Fitting a helical minibinder to a Jatropha curcas phosphotransfer protein

The site on the histidine-containing phosphotransfer protein of Jatropha curcas poses a problem of mixed chemistry. Its largely helical surface sets aromatic and aliphatic side chains among acidic, basic and small polar ones. A binder has to cover the oily parts while accommodating polar groups that would otherwise be satisfied by water.

Target sequence: MVGLDLRQELKILITSLKQKGILGNNFDFLLDLRTRENPRFIVQVIYIFQHESESFIGELDRQLSQPDIDYAQVCSFAHHLTGSSARIGGSGMSLACQALLCAADDKDKDRCLEAFYGLKDHYELLKNNFNYIVEIETAIFANDSRIASRSFPGLAS

Starting binder sequence: MSEEEEDLKELGKIIEKFLKVLELVSNYRKRRKSSNDSEESKSFKKEKKLLKKALKDIKKDLKSSPSYKKIIKILKKMASAALKMIEQ

The 88-residue starting design met the target through its first and third helices. Each trial made one mutation in the best design so far, the incumbent, and was judged against it. All structures and changes in binding described here were computed, and none was measured in a laboratory.

The first trial put aspartate in place of the binder's Glu23, and predicted affinity fell sharply. On the first helix, the glutamate had rested against the target's Phe29 and formed a salt bridge with its Arg87. Aspartate keeps the charge but has one less methylene, so it may have offered too little nonpolar surface beside the ring. The mutant could not be placed reliably on the target, which leaves that explanation tentative.

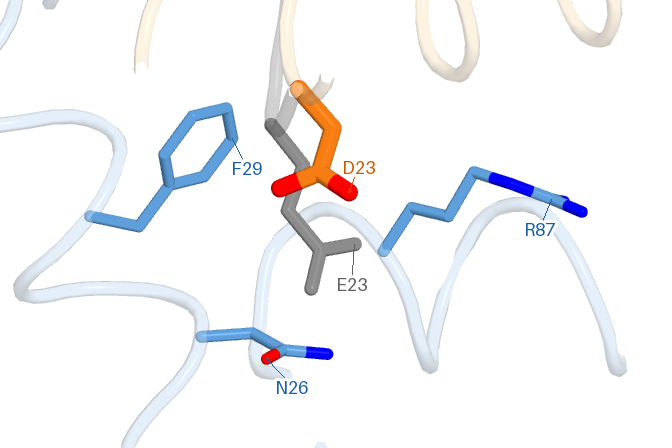
Aspartate in place of Glu23 near target Asn26, Phe29 and Arg87, with the old side chain in gray, the new one in orange and the target's residues in blue. Dashes in these pictures mark polar contacts in a single prediction; the description keeps to bonds found in a majority of the models.

Asparagine in place of Glu16, also on the first helix, was predicted to boost binding. The glutamate had only grazed the target's His80, Gly83 and Arg87. Asparagine settled against target Ser84 and hydrogen-bonded to the backbone of both His80 and Ser84. A short, neutral amide can donate hydrogen bonds as a carboxylate cannot, which probably suited this stretch of accessible backbone. The Asn16 design became the incumbent.

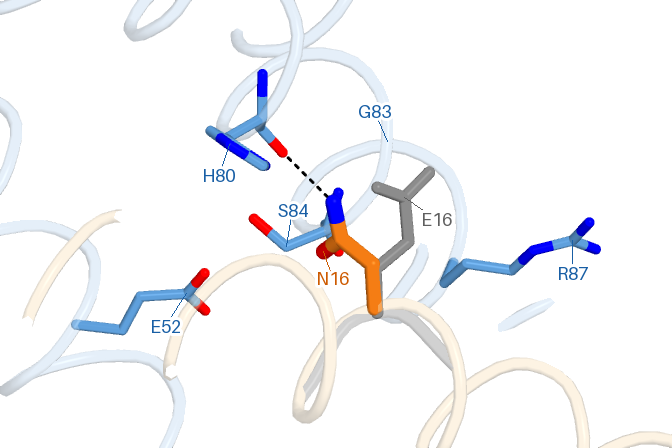
Asparagine in place of Glu16, with target Glu52, His80, Gly83, Ser84 and Arg87.

With isoleucine in place of Glu5, near the start of the first helix, predicted binding was essentially unchanged. The glutamate had paired with the target's Arg62 and touched Phe77, but it also lay close to the like charge of target Glu59. Isoleucine simply leaned on Glu59. Losing an attraction and a repulsion together may have evened out, and Glu5 stayed.

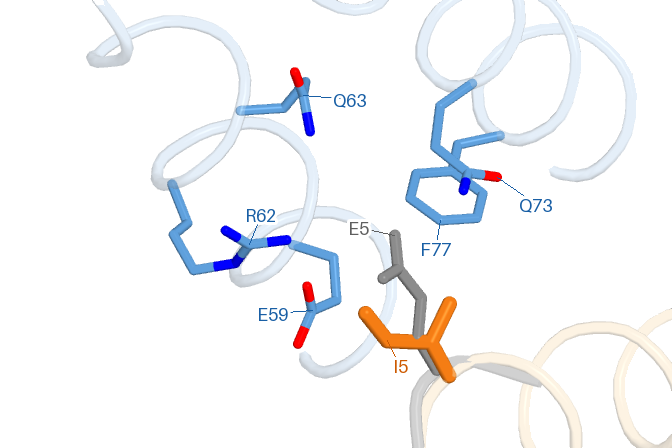
Isoleucine in place of Glu5, with target Glu59, Arg62, Gln63, Gln73 and Phe77.

Methionine in place of Leu75, on the third helix, also left predicted affinity about level. Both side chains lay against the target's Ile48, although the binder's Ala81 lost touch with target Phe41 in the mutant. The flexible hydrophobic chain appeared to serve as well as the branched one, and leucine was retained.

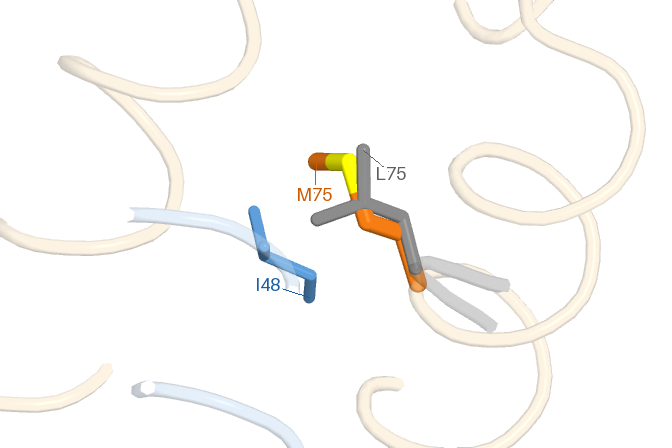
Methionine in place of Leu75, beside target Ile48.

The design with lysine in place of Leu8 was expected to be a much weaker binder. From the first helix, leucine had packed against the target's Ser55 and Phe56. Lysine still touched Phe56, and it added a hydrogen bond to Ser55 and a salt bridge to target Glu59. These attractive-looking contacts apparently did not repay the cost of drawing a charge out of water and giving up a compact hydrophobic side chain.

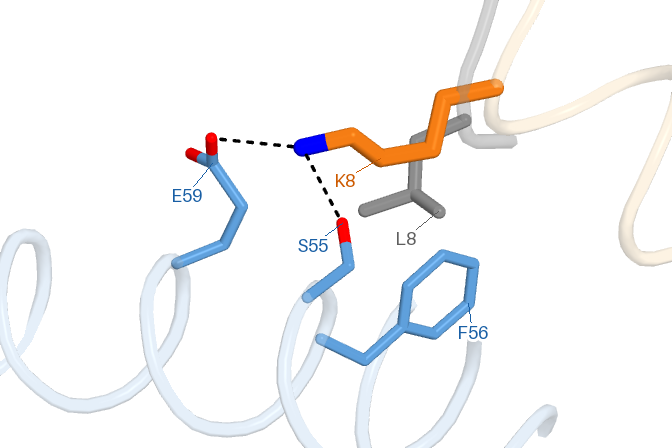
Lysine in place of Leu8, with target Ser55, Phe56 and Glu59.

Aspartate in place of Leu8 was predicted to diminish binding greatly as well. It lost the packing against target Ser55 and Phe56 and brought a negative charge close to Glu59. Elsewhere, a new contact between binder Ile71 and target Tyr47 did not compensate. Since charges of both signs fared badly, the likeliest reading was that this position needed nonpolar packing. Leu8 remained.

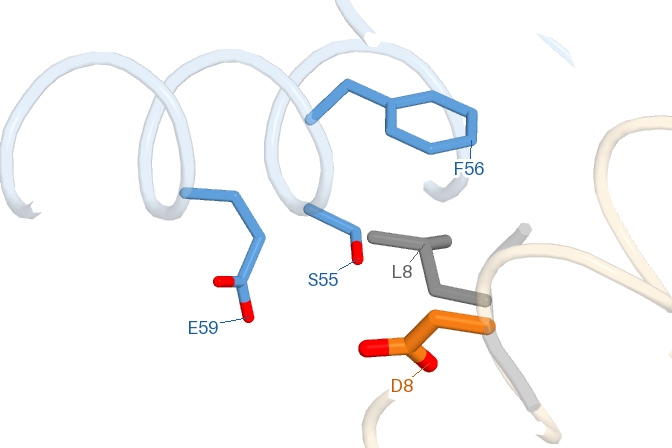
Aspartate in place of Leu8, with target Ser55, Phe56 and Glu59.

Threonine in place of Ile71 made little difference to predicted binding. The isoleucine, on the third helix, had contacted the target's Ile48 and His51, whereas the smaller, more polar threonine reached only Ile48. The His51 contact therefore seemed to contribute little. The incumbent stood.

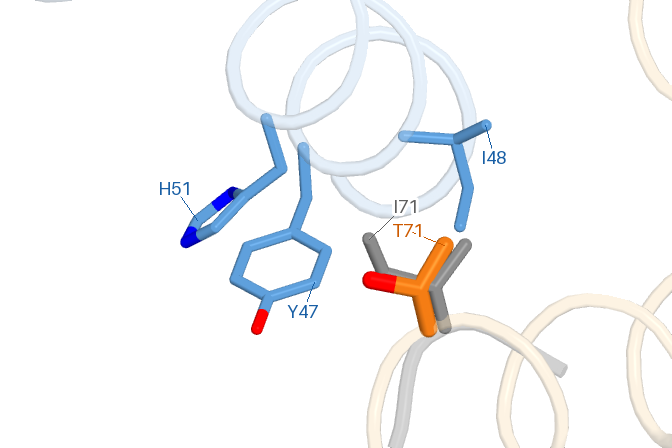
Threonine in place of Ile71, with target Tyr47, Ile48 and His51.

When leucine went in place of Glu23, predicted affinity rose. The salt bridge to target Arg87 disappeared, but leucine packed against that residue and against the target's Asn26, Phe29 and Leu30. Nearby, the binder's Leu22 moved from target Phe29 to Leu30, and its Lys20 no longer sat close to the charge of Arg87. Hydrogen bonds involving backbone also appeared between binder Asn16 and target Arg87, and between binder Ser26 and target Phe29.

Leucine reaches about as far as aspartate, so length alone could not explain the results at position 23. The order of leucine, then glutamate, then aspartate suggested that nonpolar surface mattered more here than a charge to pair with the arginine. The design carrying Asn16 and Leu23 became the incumbent.

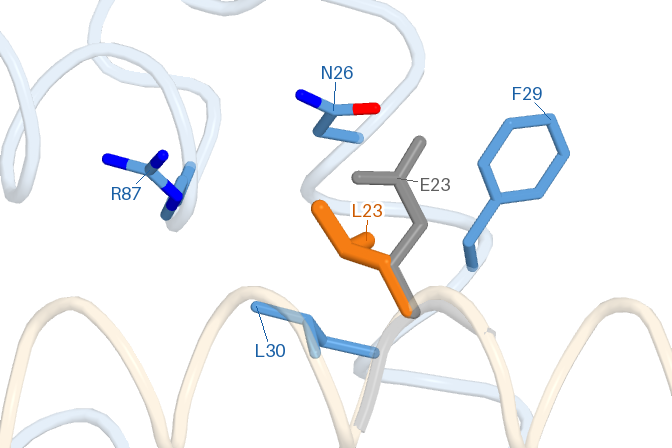
Leucine in place of Glu23, with target Asn26, Phe29, Leu30 and Arg87.

Predicted binding held steady with valine in place of Ile74. Valine is shorter by one carbon, yet from this third-helix position it still reached the target's Tyr47 and Ile48, as isoleucine had. The extra carbon seemed dispensable, but removing it brought no advantage and Ile74 stayed.

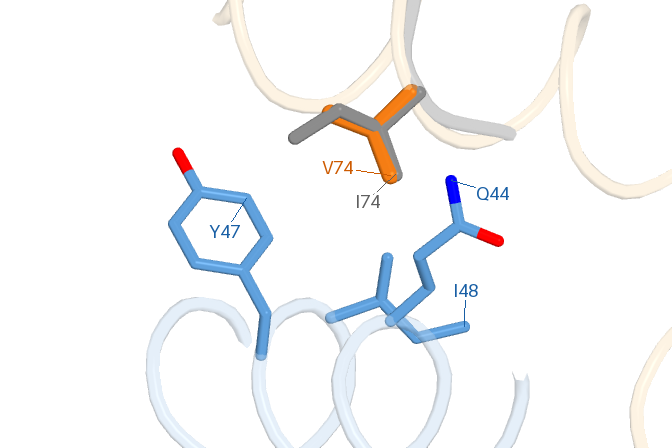
Valine in place of Ile74, with target Gln44, Tyr47 and Ile48.

The same trimming on the first helix, valine in place of Ile15, made predicted binding far weaker. Isoleucine had spanned the target's Ile48 and Glu52, while valine touched only Ile48, and the binder shifted on the target. Binder Leu8 came away from target Ser55 and Phe56. New contacts from binder Leu11, Asn16 and Leu19, to target Ile48, Glu52 and Leu30 respectively, did not make up the loss. The full bulk of Ile15 probably helped seat the helix, and it was kept.

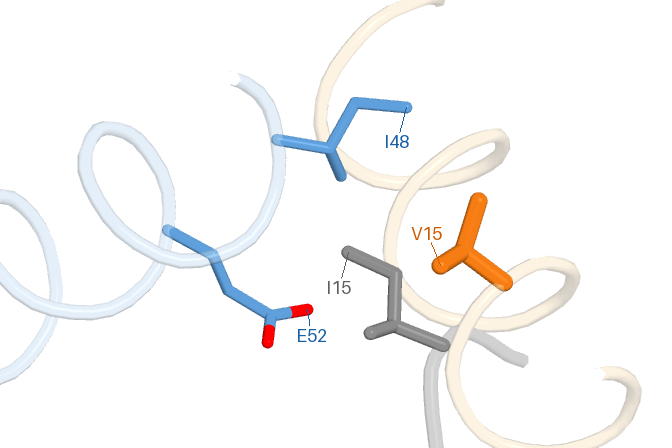
Valine in place of Ile15, with target Ile48 and Glu52.

Aspartate in place of Lys20 had no appreciable effect on predicted affinity. The first-helix lysine had lain against the target's Arg87, and aspartate kept that contact while adding a salt bridge. However, binder Asn16 exchanged its hydrogen bonds to the backbone of target His80 and Ser84 for other contacts with His80 and Arg87, and binder Leu19 left Ser84. The ion pair may have been offset by this rearrangement, and the mutation was not adopted.

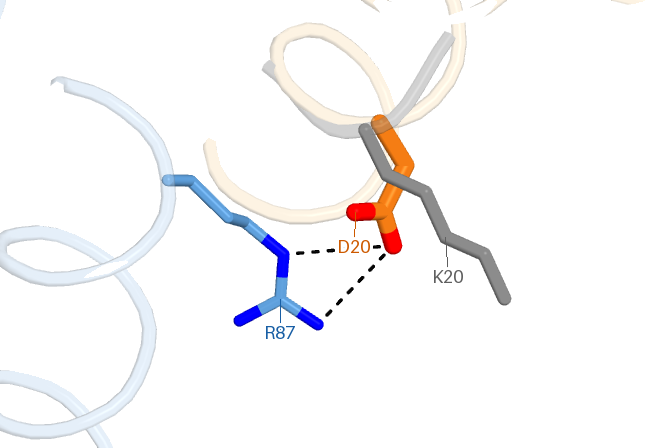
Aspartate in place of Lys20, beside target Arg87.

The design with lysine in place of Ser64 was expected to bind about as well as the incumbent, which it did not displace. Neither side chain made lasting contact with the target from this loop position, so the added charge presumably faced solvent. Binder Ile71 picked up a contact with target Tyr47, without evident benefit.

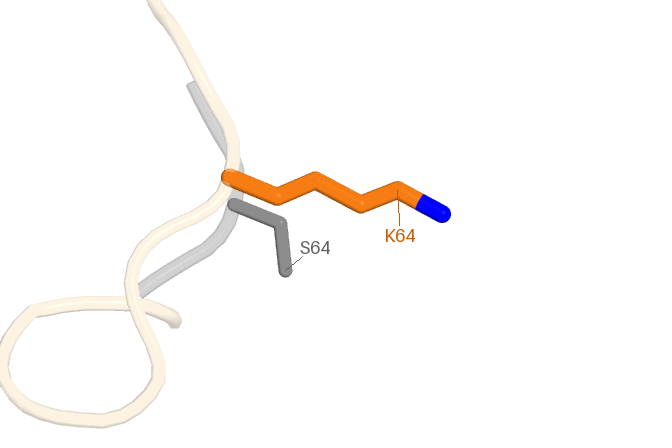
Lysine in place of Ser64, with no target residue close enough to be drawn.

Leucine in place of Met1 likewise left predicted binding where it was. At the binder's amino terminus, both residues merely brushed the target's Gln73. Exchanging one hydrophobic side chain for another at such a marginal contact probably had little to act on, and Met1 stayed.

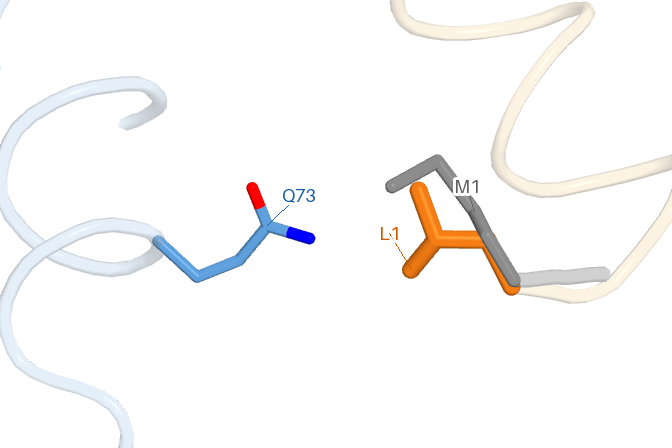
Leucine in place of Met1, near target Gln73.

With valine in place of Met78, predicted affinity again scarcely moved. Methionine had stretched from the third helix across the target's Phe41, Gln44, Val45 and Ile48, and valine kept only Phe41 and Gln44. Binder Ala81 gained a contact with target Asn38, while binder Asn16 lost its backbone hydrogen bond with target Arg87. The contacts did not explain why so much packing could be spared. Methionine was retained.

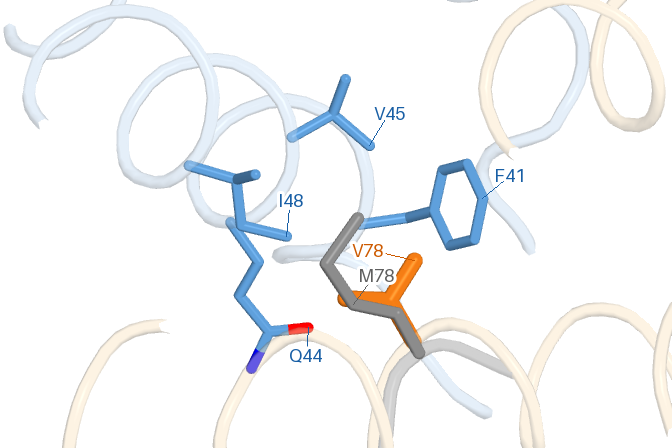
Valine in place of Met78, with target Phe41, Gln44, Val45 and Ile48.

Serine in place of Glu5 was predicted neither to boost nor to diminish binding. In this incumbent, the glutamate's one notable interaction was its unfavorable closeness to target Glu59. Serine removed that charge and only skimmed Glu59 and Phe77. Taken with the isoleucine result, this suggested that the repulsion cost little and the position was permissive. Glu5 was left alone.

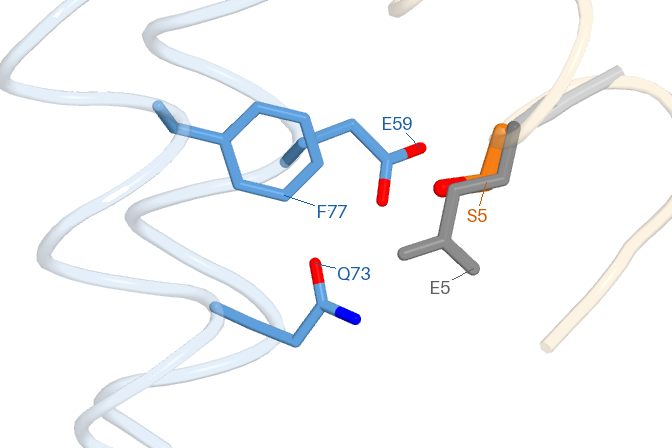
Serine in place of Glu5, with target Glu59, Gln73 and Phe77.

Isoleucine in place of Met85, near the end of the third helix, gave much the same predicted binding. It preserved methionine's contacts with the target's Leu33 and Thr35 but did not reach Phe41. Binder Arg29 gained a hydrogen bond to the backbone of target Asp32, and binder Asn16 gained one to target His80 while losing its backbone bond with Arg87. These small exchanges may have cancelled, and the incumbent stood.

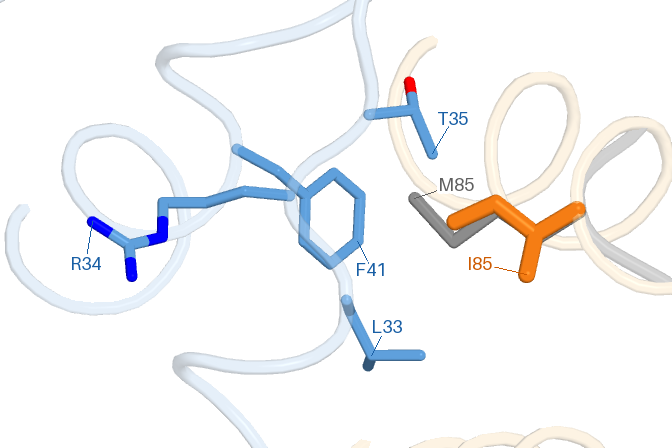
Isoleucine in place of Met85, with target Leu33, Arg34, Thr35 and Phe41.

The best design overall carried two mutations, asparagine in place of Glu16 and leucine in place of Glu23. It was expected to be a much stronger binder than the starting design, and its interface was modelled with confidence.

Final binder sequence: MSEEEEDLKELGKIINKFLKVLLLVSNYRKRRKSSNDSEESKSFKKEKKLLKKALKDIKKDLKSSPSYKKIIKILKKMASAALKMIEQ

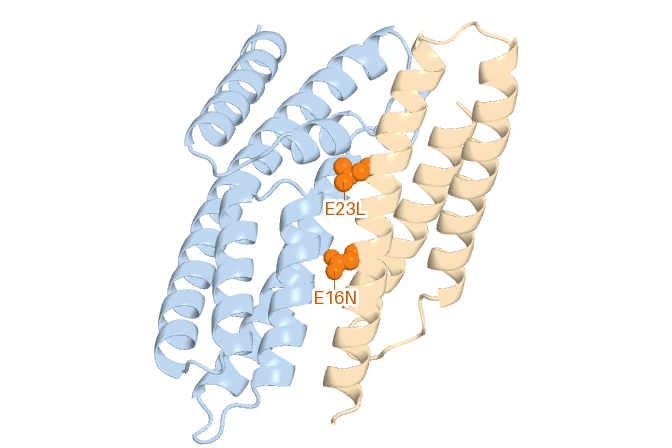
The whole final complex, with the target in pale blue, the binder in pale orange and the side chains that differ from the start as orange spheres.

For this target, the predictions favored a closely fitted, uncharged set of side chains along the binder's first helix. That meant leucine at position 8 against target Ser55 and Phe56, the full bulk of isoleucine at 15 against Ile48 and Glu52, a neutral amide at 16 to bond with the backbone of His80 and Ser84, and leucine at 23 among Asn26, Phe29, Leu30 and Arg87. The third helix supplied further hydrophobic cover for the target's Phe41, Tyr47 and Ile48, but tolerated single modest changes at binder positions 71, 74, 75, 78 and 85. Positions 1, 5, 20 and 64 were indifferent to the substitutions tried.

The predictions argued against either charge at binder position 8, a smaller side chain at 15 and an acid at 23, especially aspartate. They gave no reward for adding a salt bridge to the target's Glu59 or Arg87, and pointed instead to snug nonpolar packing and hydrogen bonds to the target's backbone.